The target is a bacterial glutaredoxin.

Target sequence: MDVKEETSAAKKLGAEKARELIKSASRIVVMKGKKVTTFDRKQDKPSEDEMLAAMLGTTGNLRAPTVVRGKTVLVGFNAEIYEEFLG

Starting nanobody (VHH), numbered sequentially along the chain: DVQLVESGGGLVQPGGSLRLSCAASGFTFSSYVMGWFRQAPGKEREFIGTISKSGDDAWYAVSEKGRFTISRDNSKNTLYLQMNSLRPEDTAVYYCARLRRGATSIKDNYWGQGTLVTVSS

Co-folded model of the target and the binder:
């Protein structure tokens, strides 16, 4: 991507990328400070709007860091959660 | 004292490869999840990826396009970052990090001093 496209894509990658992750994941774990919210799509059936609201920051960008492993998505950071999944 | 010392940085042409090393001391290296970050000029420090204690599993930021590989050798207390198909946008100071227990921000880890990678023709 060129500089203009990357700047525009970075601002838009929030919702579009988040929706892609929601469609492919079975579990999304969102970490905001000490608060950890887990969306298990098989059992909890969370709405897309709930998951987007948790995954996006105030500017509408996907919160960093975001990593994908198999069907699990981690959004944000919490050292204990990272150790639990990488472990 | 926890010490992390990165090395292997330098000037490389676009399309080239580099392998960075991070020598760890002052803690039981094999007991900690480790990660790599970078900071481009004028930018915030950016997450690249992290690797399990054993080295069997590595996770990368969703923005990473599979050009970088994290590995570790616990017998040598060393973390590695293999970088391929380098581009000018990869120019940055690269940092090794040990995850700090209780941290809720990726930036609250223990850091090395960094090693500069410059990708330019």
């Amino acid at each position: 991507m060129d500089v203009k496209e990357e700047t525009s894509a970075a601002k838009k990658l929030g919702a579009e990328k988040a929706r892609e992750l929601i469609k492919s994941a079975s579990r999304i774990v969102v970490m905001k400070g000490k608060k950890v919210t887990t969306f298990d799509r098989k059992q909890d059936k969370p709405s897309e709007d709930e998951m987007l609201a948790a995954m996006l920051g105030t500017t509408g960008n996907l919160r960093a860091p975001t990593v994908v492993r198999g069907k699990t998505v981690l959004v944000g950071f919490n050292a204990e959660i990272y150790e639990e999944f990488l472990g | 004292d926890v010490q992390l010392v990165e090395s292997g940085g330098g000037l490389v042409q676009p399309g080239g490869s580099l392998r960075l090393s991070c020598a760890a001391s002052g803690f039981t290296f094999s007991s900690y999840v480790m990660g790599w970050f970078r900071q481009a000029p004028g930018k915030e420090r950016e997450f690249i990826g992290t690797i399990s204690k054993s080295g069997d599993d590595a996770w990368y930021a969703v923005s990473e396009k599979g050009r970088f590989t994290i590995s570790r050798d616990n017998s040598k207390n060393t973390l590695y970052l293999q970088m391929n198909s380098l581009r000018p946008e990869d120019t940055a100071v690269y940092y090794c990090a040990r995850l700090r227990r209780g941290a809720t921000s990726i930036k609250d880890n223990y850091w090395g001093q960094g090693t500069l990678v410059t990708v330019s023709s």

All structures and binding effects described here are computed predictions, not measurements.

The first mutant changes binder tryptophan 59 to tyrosine. In CDR2, the tryptophan lies against target Val67, Arg69, Leu74, Phe85 and Leu86. Predicted affinity is much higher, and the mutant becomes the parent sequence for further substitutions. Tyr59 keeps only target Val67, Arg69 and Leu86. Binder Lys53 gains a backbone hydrogen bond to target Gly87, and binder Leu99 reaches target Glu83. Meanwhile, binder Val33 and Thr50 leave target Leu86, and binder Asp57 loses its salt bridge to target Arg69. The smaller, more polar ring may let the nanobody settle better against the target's C-terminal end.

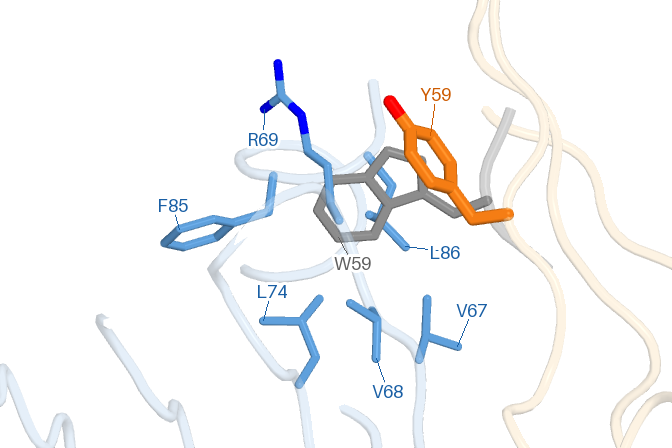
Tryptophan 59 (gray, old) to tyrosine (orange, new), with target residues including Val67, Arg69 and Leu86 in blue. Only one of the repeated predictions is pictured each time, with dashes for its possible hydrogen bonds; the text counts only contacts that most of the models share.

Also in CDR2, the substitution of lysine 53 to arginine alters a residue that forms a salt bridge with target Glu83 and a backbone hydrogen bond with Gly87. It is expected to help and is carried forward. Arg53 keeps both interactions, rests against Gly87 and adds hydrogen bonds to the backbone of both target residues. Its guanidinium group probably helps by offering more hydrogen bond donors with the same charge.

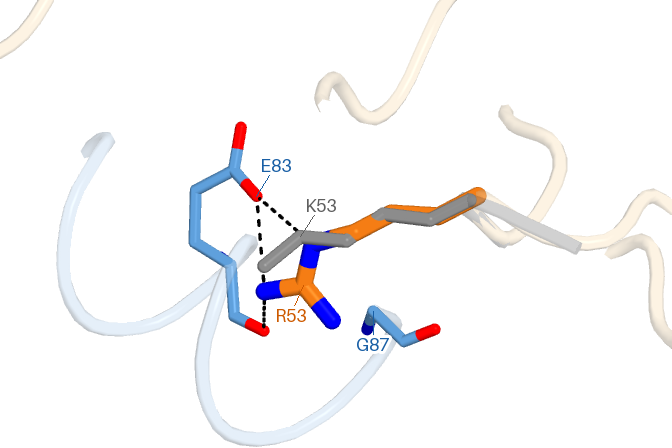
Lysine 53 to arginine, with target Glu83 and Gly87.

Serine 52 to leucine enlarges the adjacent binder residue, which only grazes target Leu86 and Gly87. This is predicted to weaken binding greatly, so serine stays. The leucine presses on both target residues and binder Tyr59 gains a hydrogen bond to target Arg69, but the backbone bond between binder Arg53 and target Gly87 is lost. The added bulk may push the loop away from the target's terminus.

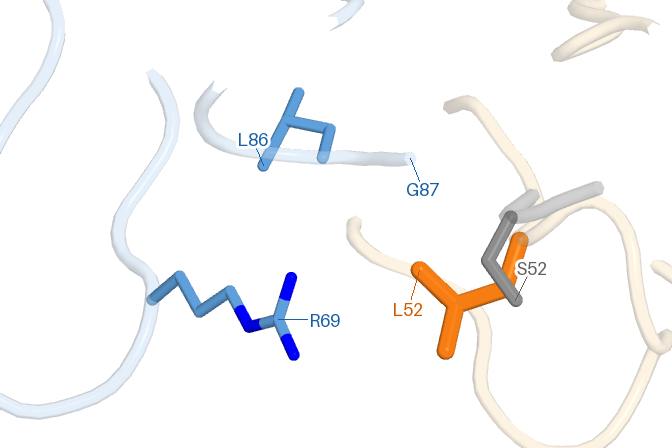
Serine 52 to leucine, with target Arg69, Leu86 and Gly87.

In CDR3, threonine 104 to isoleucine changes a side chain resting on target loop residues Gly33 and Lys34. Predicted affinity is about the same, and the parent sequence is kept. Isoleucine touches the same pair, which suggests that the threonine hydroxyl is dispensable.

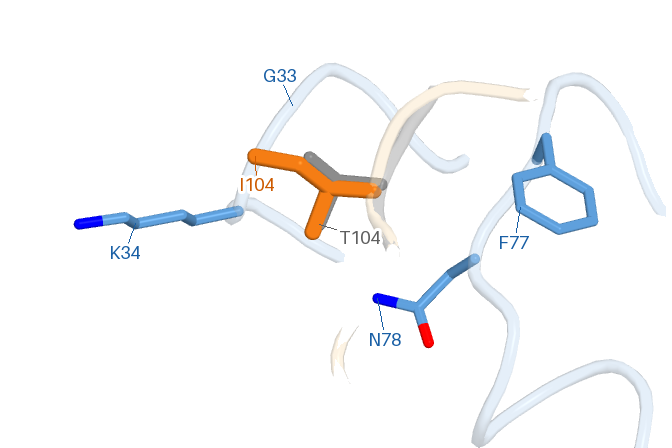
Threonine 104 to isoleucine, with target Gly33, Lys34, Phe77 and Asn78.

Isoleucine 106 to leucine reshapes a CDR3 contact with target Phe77. It is expected neither to help nor to hurt and is not adopted. Leucine still meets Phe77, although binder Phe47 leaves target Val67 and binder Arg53 loses a hydrogen bond to target Gly87. Either aliphatic shape seems to suit the aromatic ring.

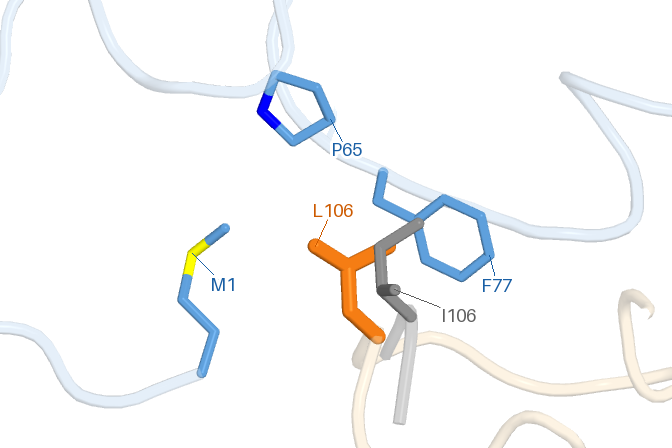
Isoleucine 106 to leucine, with target Met1, Pro65 and Phe77.

Serine 31 to asparagine alters a CDR1 position with no consistent target contact. Predicted binding is essentially unchanged, and serine remains. Asparagine finds no lasting partner either, which probably explains the lack of effect.

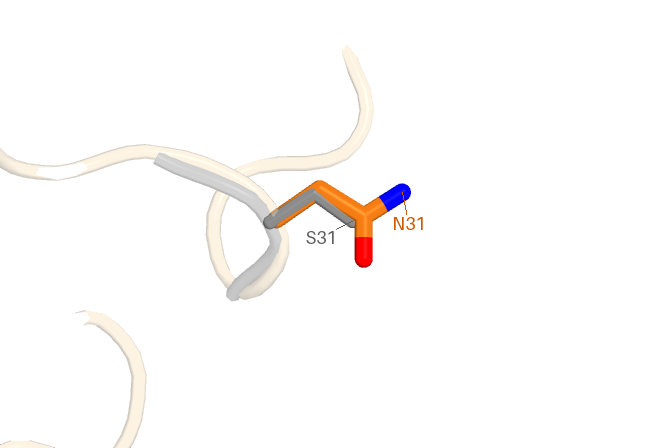
Serine 31 to asparagine, with no target residue near enough to show.

Tyrosine 59 to tryptophan restores the original CDR2 residue, now alongside binder Arg53. In the parent sequence, the tyrosine contacts target Arg69 and Leu86. Predicted affinity is much lower, and tyrosine is retained. Tryptophan again adds target Val67, Leu74 and Phe85, and binder Val33, Thr50 and Ser52 close in on target Leu86, while binder Leu99 loses target Glu83. The broader contact apparently comes with a less favorable fit overall.

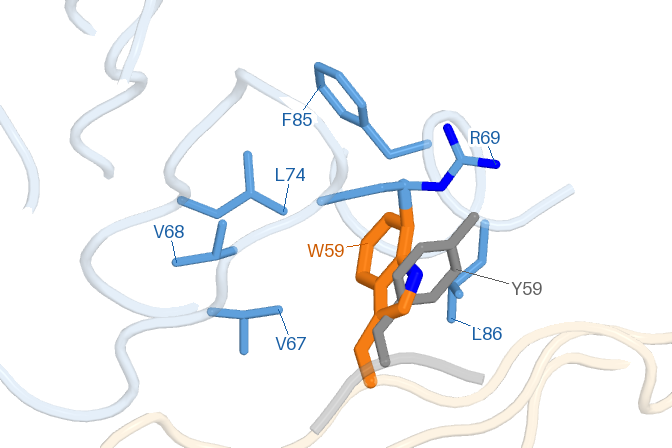
Tyrosine 59 to tryptophan, with target Val67, Arg69, Leu74, Phe85 and Leu86.

Alanine 103 to valine adds branching where the CDR3 backbone forms a hydrogen bond with the backbone of target Ala79. The substitution is expected to hurt and is dropped. That bond survives, but binder Leu99 loses contact with target Ala79 and Glu83. Branching so close to the main chain may shift the loop.

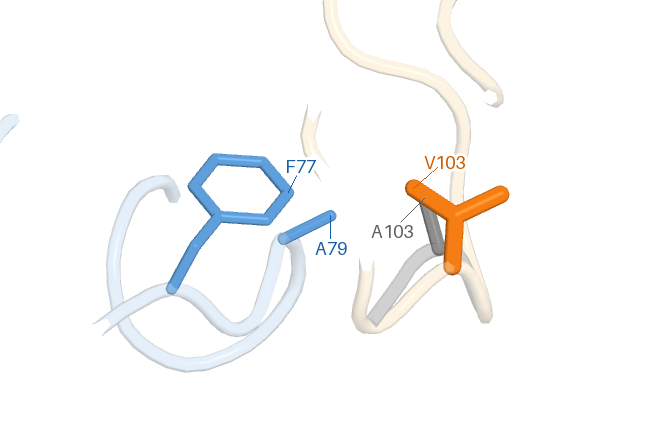
Alanine 103 to valine, with target Phe77 and Ala79.

Alanine 103 to tyrosine places an aromatic ring at the same backbone contact with target Ala79. Predicted affinity holds about level, so alanine stays. The backbone bond again persists. Binder Val62 and Arg101 gain contacts with target Val67 and Glu83, respectively, while binder Leu99 leaves Glu83 and binder Arg53 loses a hydrogen bond to target Gly87. Size alone therefore seems not to be the constraint at this position.

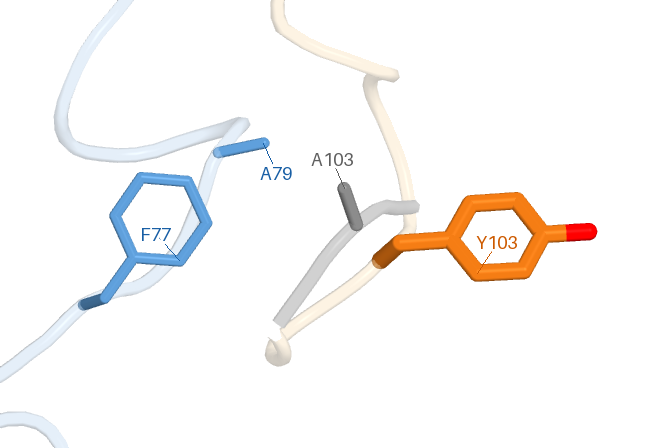
Alanine 103 to tyrosine, with target Phe77 and Ala79.

Threonine 104 to asparagine introduces an amide where CDR3 meets target Gly33 and Lys34. It is predicted to weaken binding and is not kept. The contacts are unchanged and do not explain the result. Asparagine may be too polar, or may lack a useful branched shape that threonine and isoleucine share.

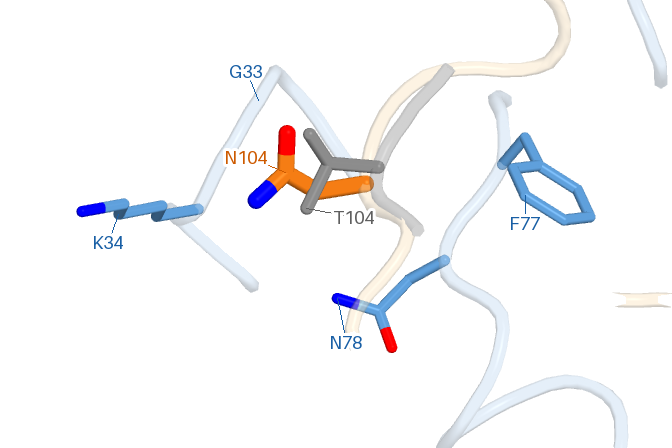
Threonine 104 to asparagine, with target Gly33, Lys34, Phe77 and Asn78.

Tyrosine 59 to leucine removes the binder ring that lies on target Arg69 and Leu86. Predicted affinity is lower, and the parent sequence stands. Leucine holds both contacts and adds target Val67 and Tyr82. Binder Val33 and Val62 also gain contacts, and binder Asp57 regains its salt bridge to target Arg69. However, binder Arg53 loses its hold on target Gly87 entirely, which may outweigh these gains.

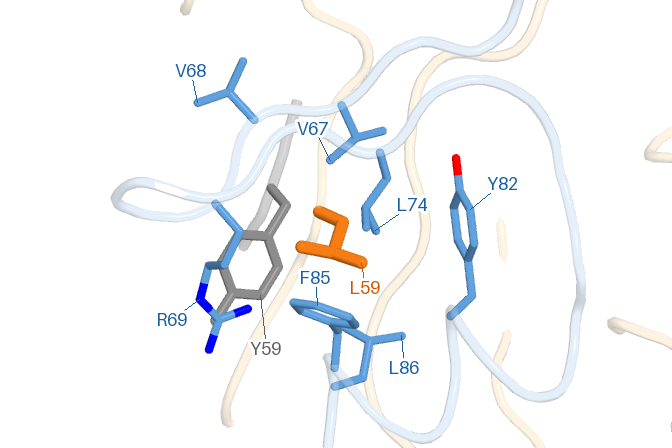
Tyrosine 59 to leucine, with target Val67, Arg69, Tyr82 and Leu86.

Arginine 100 to serine shortens and neutralizes a CDR3 residue that only brushes target Ala79. This is expected to hurt, so arginine remains. Serine is just as marginal a contact, but the neighboring binder Leu99 loses target Glu83. The arginine may act indirectly, through the loop's shape or its charge.

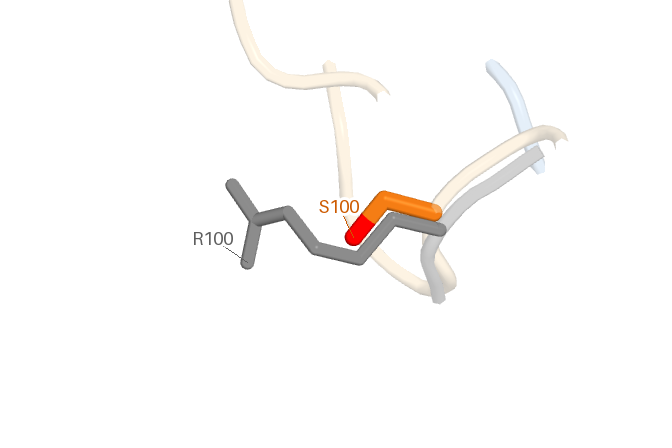
Arginine 100 to serine, with no target residue near enough to show.

Tyrosine 59 to phenylalanine removes just the hydroxyl from the binder side chain touching target Arg69 and Leu86. Predicted affinity is much lower, and the mutant is set aside. Like tryptophan, phenylalanine extends to target Val67, Leu74 and Phe85, and binder Leu99 loses target Glu83. The ring also meets target Tyr82, binder Ser52 and Asp57 reach target Leu86, and Asp57 pairs with target Arg69. The hydroxyl may keep the ring from sinking into this hydrophobic patch and shifting the rest of the interface.

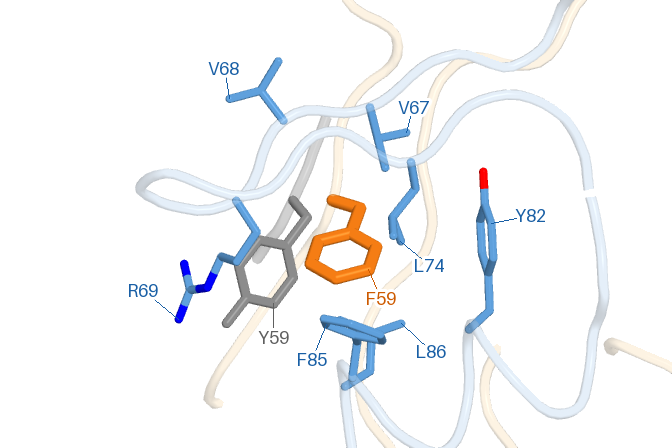
Tyrosine 59 to phenylalanine, with target Val67, Arg69, Leu74, Tyr82, Phe85 and Leu86.

In CDR1, valine 33 to tyrosine enlarges a residue that touches target Glu83 and hydrogen-bonds to it through the binder backbone. The substitution is predicted to weaken binding sharply and is discarded. No reliable bound arrangement emerges, so the new contacts are unknown. There may be too little room for the ring beside the target helix.

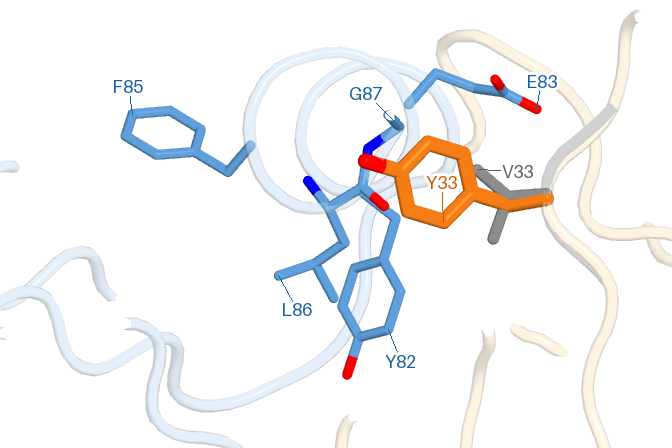
Valine 33 to tyrosine, overlaid on the parent's pose, with target Tyr82, Glu83 and Leu86.

Arginine 101 to aspartate reverses a CDR3 charge in light contact with target Glu80. It is expected to hurt greatly, and arginine is kept. This mutant also cannot be placed on the target with confidence. Repulsion from target Glu80 and nearby Glu83 is a plausible cause.

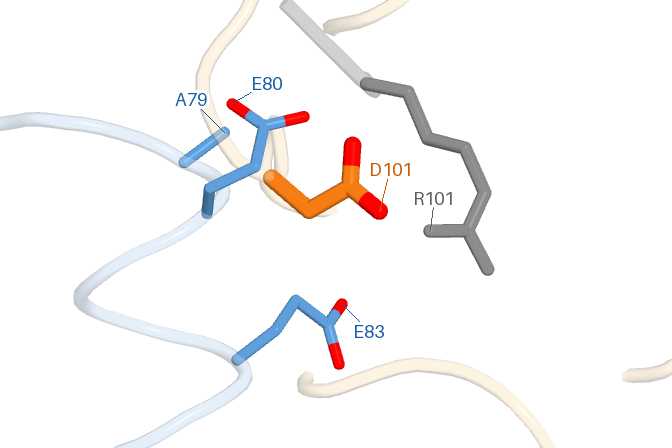
Arginine 101 to aspartate, overlaid on the parent's pose, with target Ala79, Glu80 and Glu83.

Threonine 104 to glutamate puts a negative charge at the binder's contact with target Gly33 and Lys34. Predicted affinity is lower, so threonine stays. Glutamate touches the same residues without forming a salt bridge to the lysine. As with asparagine, a polar side chain with no branch near the backbone seems to fit less well.

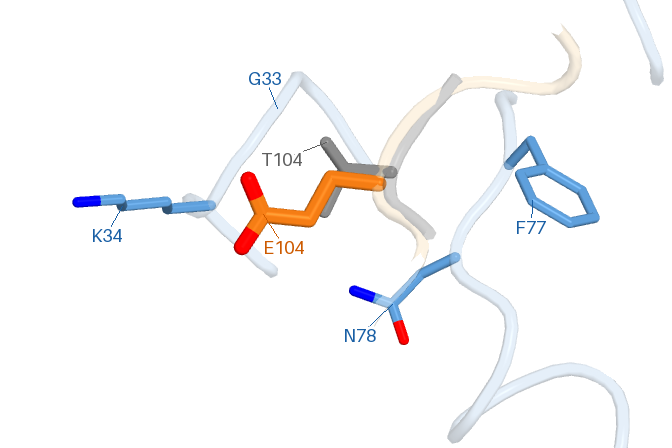
Threonine 104 to glutamate, with target Gly33, Lys34, Phe77 and Asn78.

Asparagine 109 to leucine replaces a polar CDR3 residue that scarcely reaches target Phe77. This is predicted to strengthen binding and joins the parent sequence. Leucine sits against the ring, though binder Leu99 loses target Ala79. It probably extends the hydrophobic cover that binder Leu99 and Ile106 already give target Phe77.

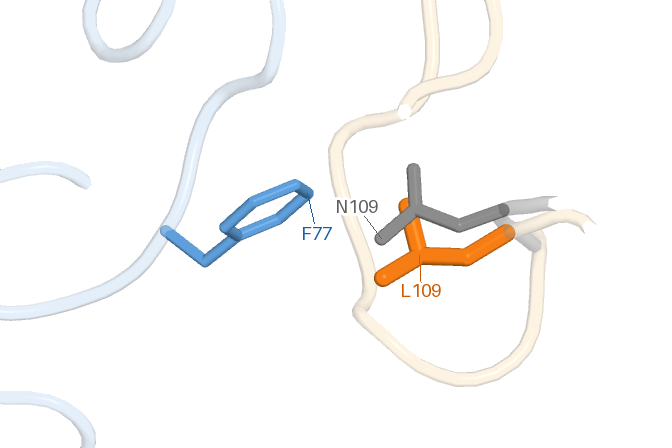
Asparagine 109 to leucine, with target Phe77.

The best design overall combines tryptophan 59 to tyrosine, lysine 53 to arginine and asparagine 109 to leucine. Its predicted affinity is much higher than that of the starting nanobody, and its interface is modelled with confidence.

Final sequence: DVQLVESGGGLVQPGGSLRLSCAASGFTFSSYVMGWFRQAPGKEREFIGTISRSGDDAYYAVSEKGRFTISRDNSKNTLYLQMNSLRPEDTAVYYCARLRRGATSIKDLYWGQGTLVTVSS

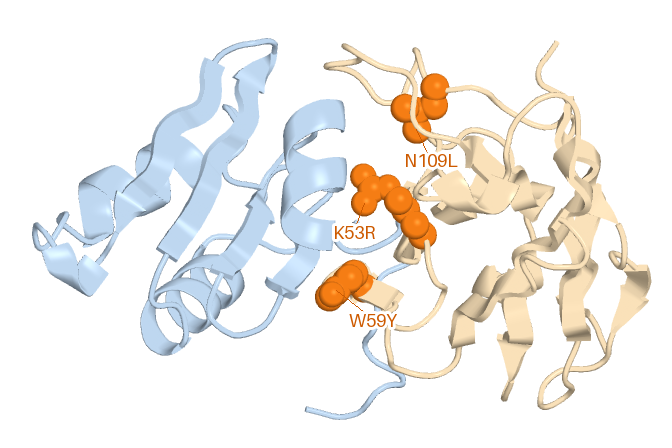
The final complex, with the target in pale blue, the binder in pale orange and the substituted side chains as orange spheres.

Against this target, the predictions favor aliphatic side chains at binder positions 99, 106 and 109 around target Phe77. They favor tyrosine at binder position 59, against target Arg69 and Leu86, and arginine at binder position 53, beside target Gly87, although that arginine's polar bonds are not evident in the final model. Binder position 104 suits a branched threonine or isoleucine against target Gly33 and Lys34. The interface also rests on backbone hydrogen bonds from binder Val62 and Ala103 to target Thr66 and Ala79, respectively. Two unvaried binder residues complete it: Phe47 on target Pro65 and Val67, and Thr50 on target Tyr82.

On the binder, the predictions disfavor bulky replacements for Val33 and Ser52, valine at 103, asparagine or glutamate at 104, serine in place of Arg100 and aspartate in place of Arg101. They also disfavor tryptophan, phenylalanine and leucine at 59, even though each touches more of the target than tyrosine does.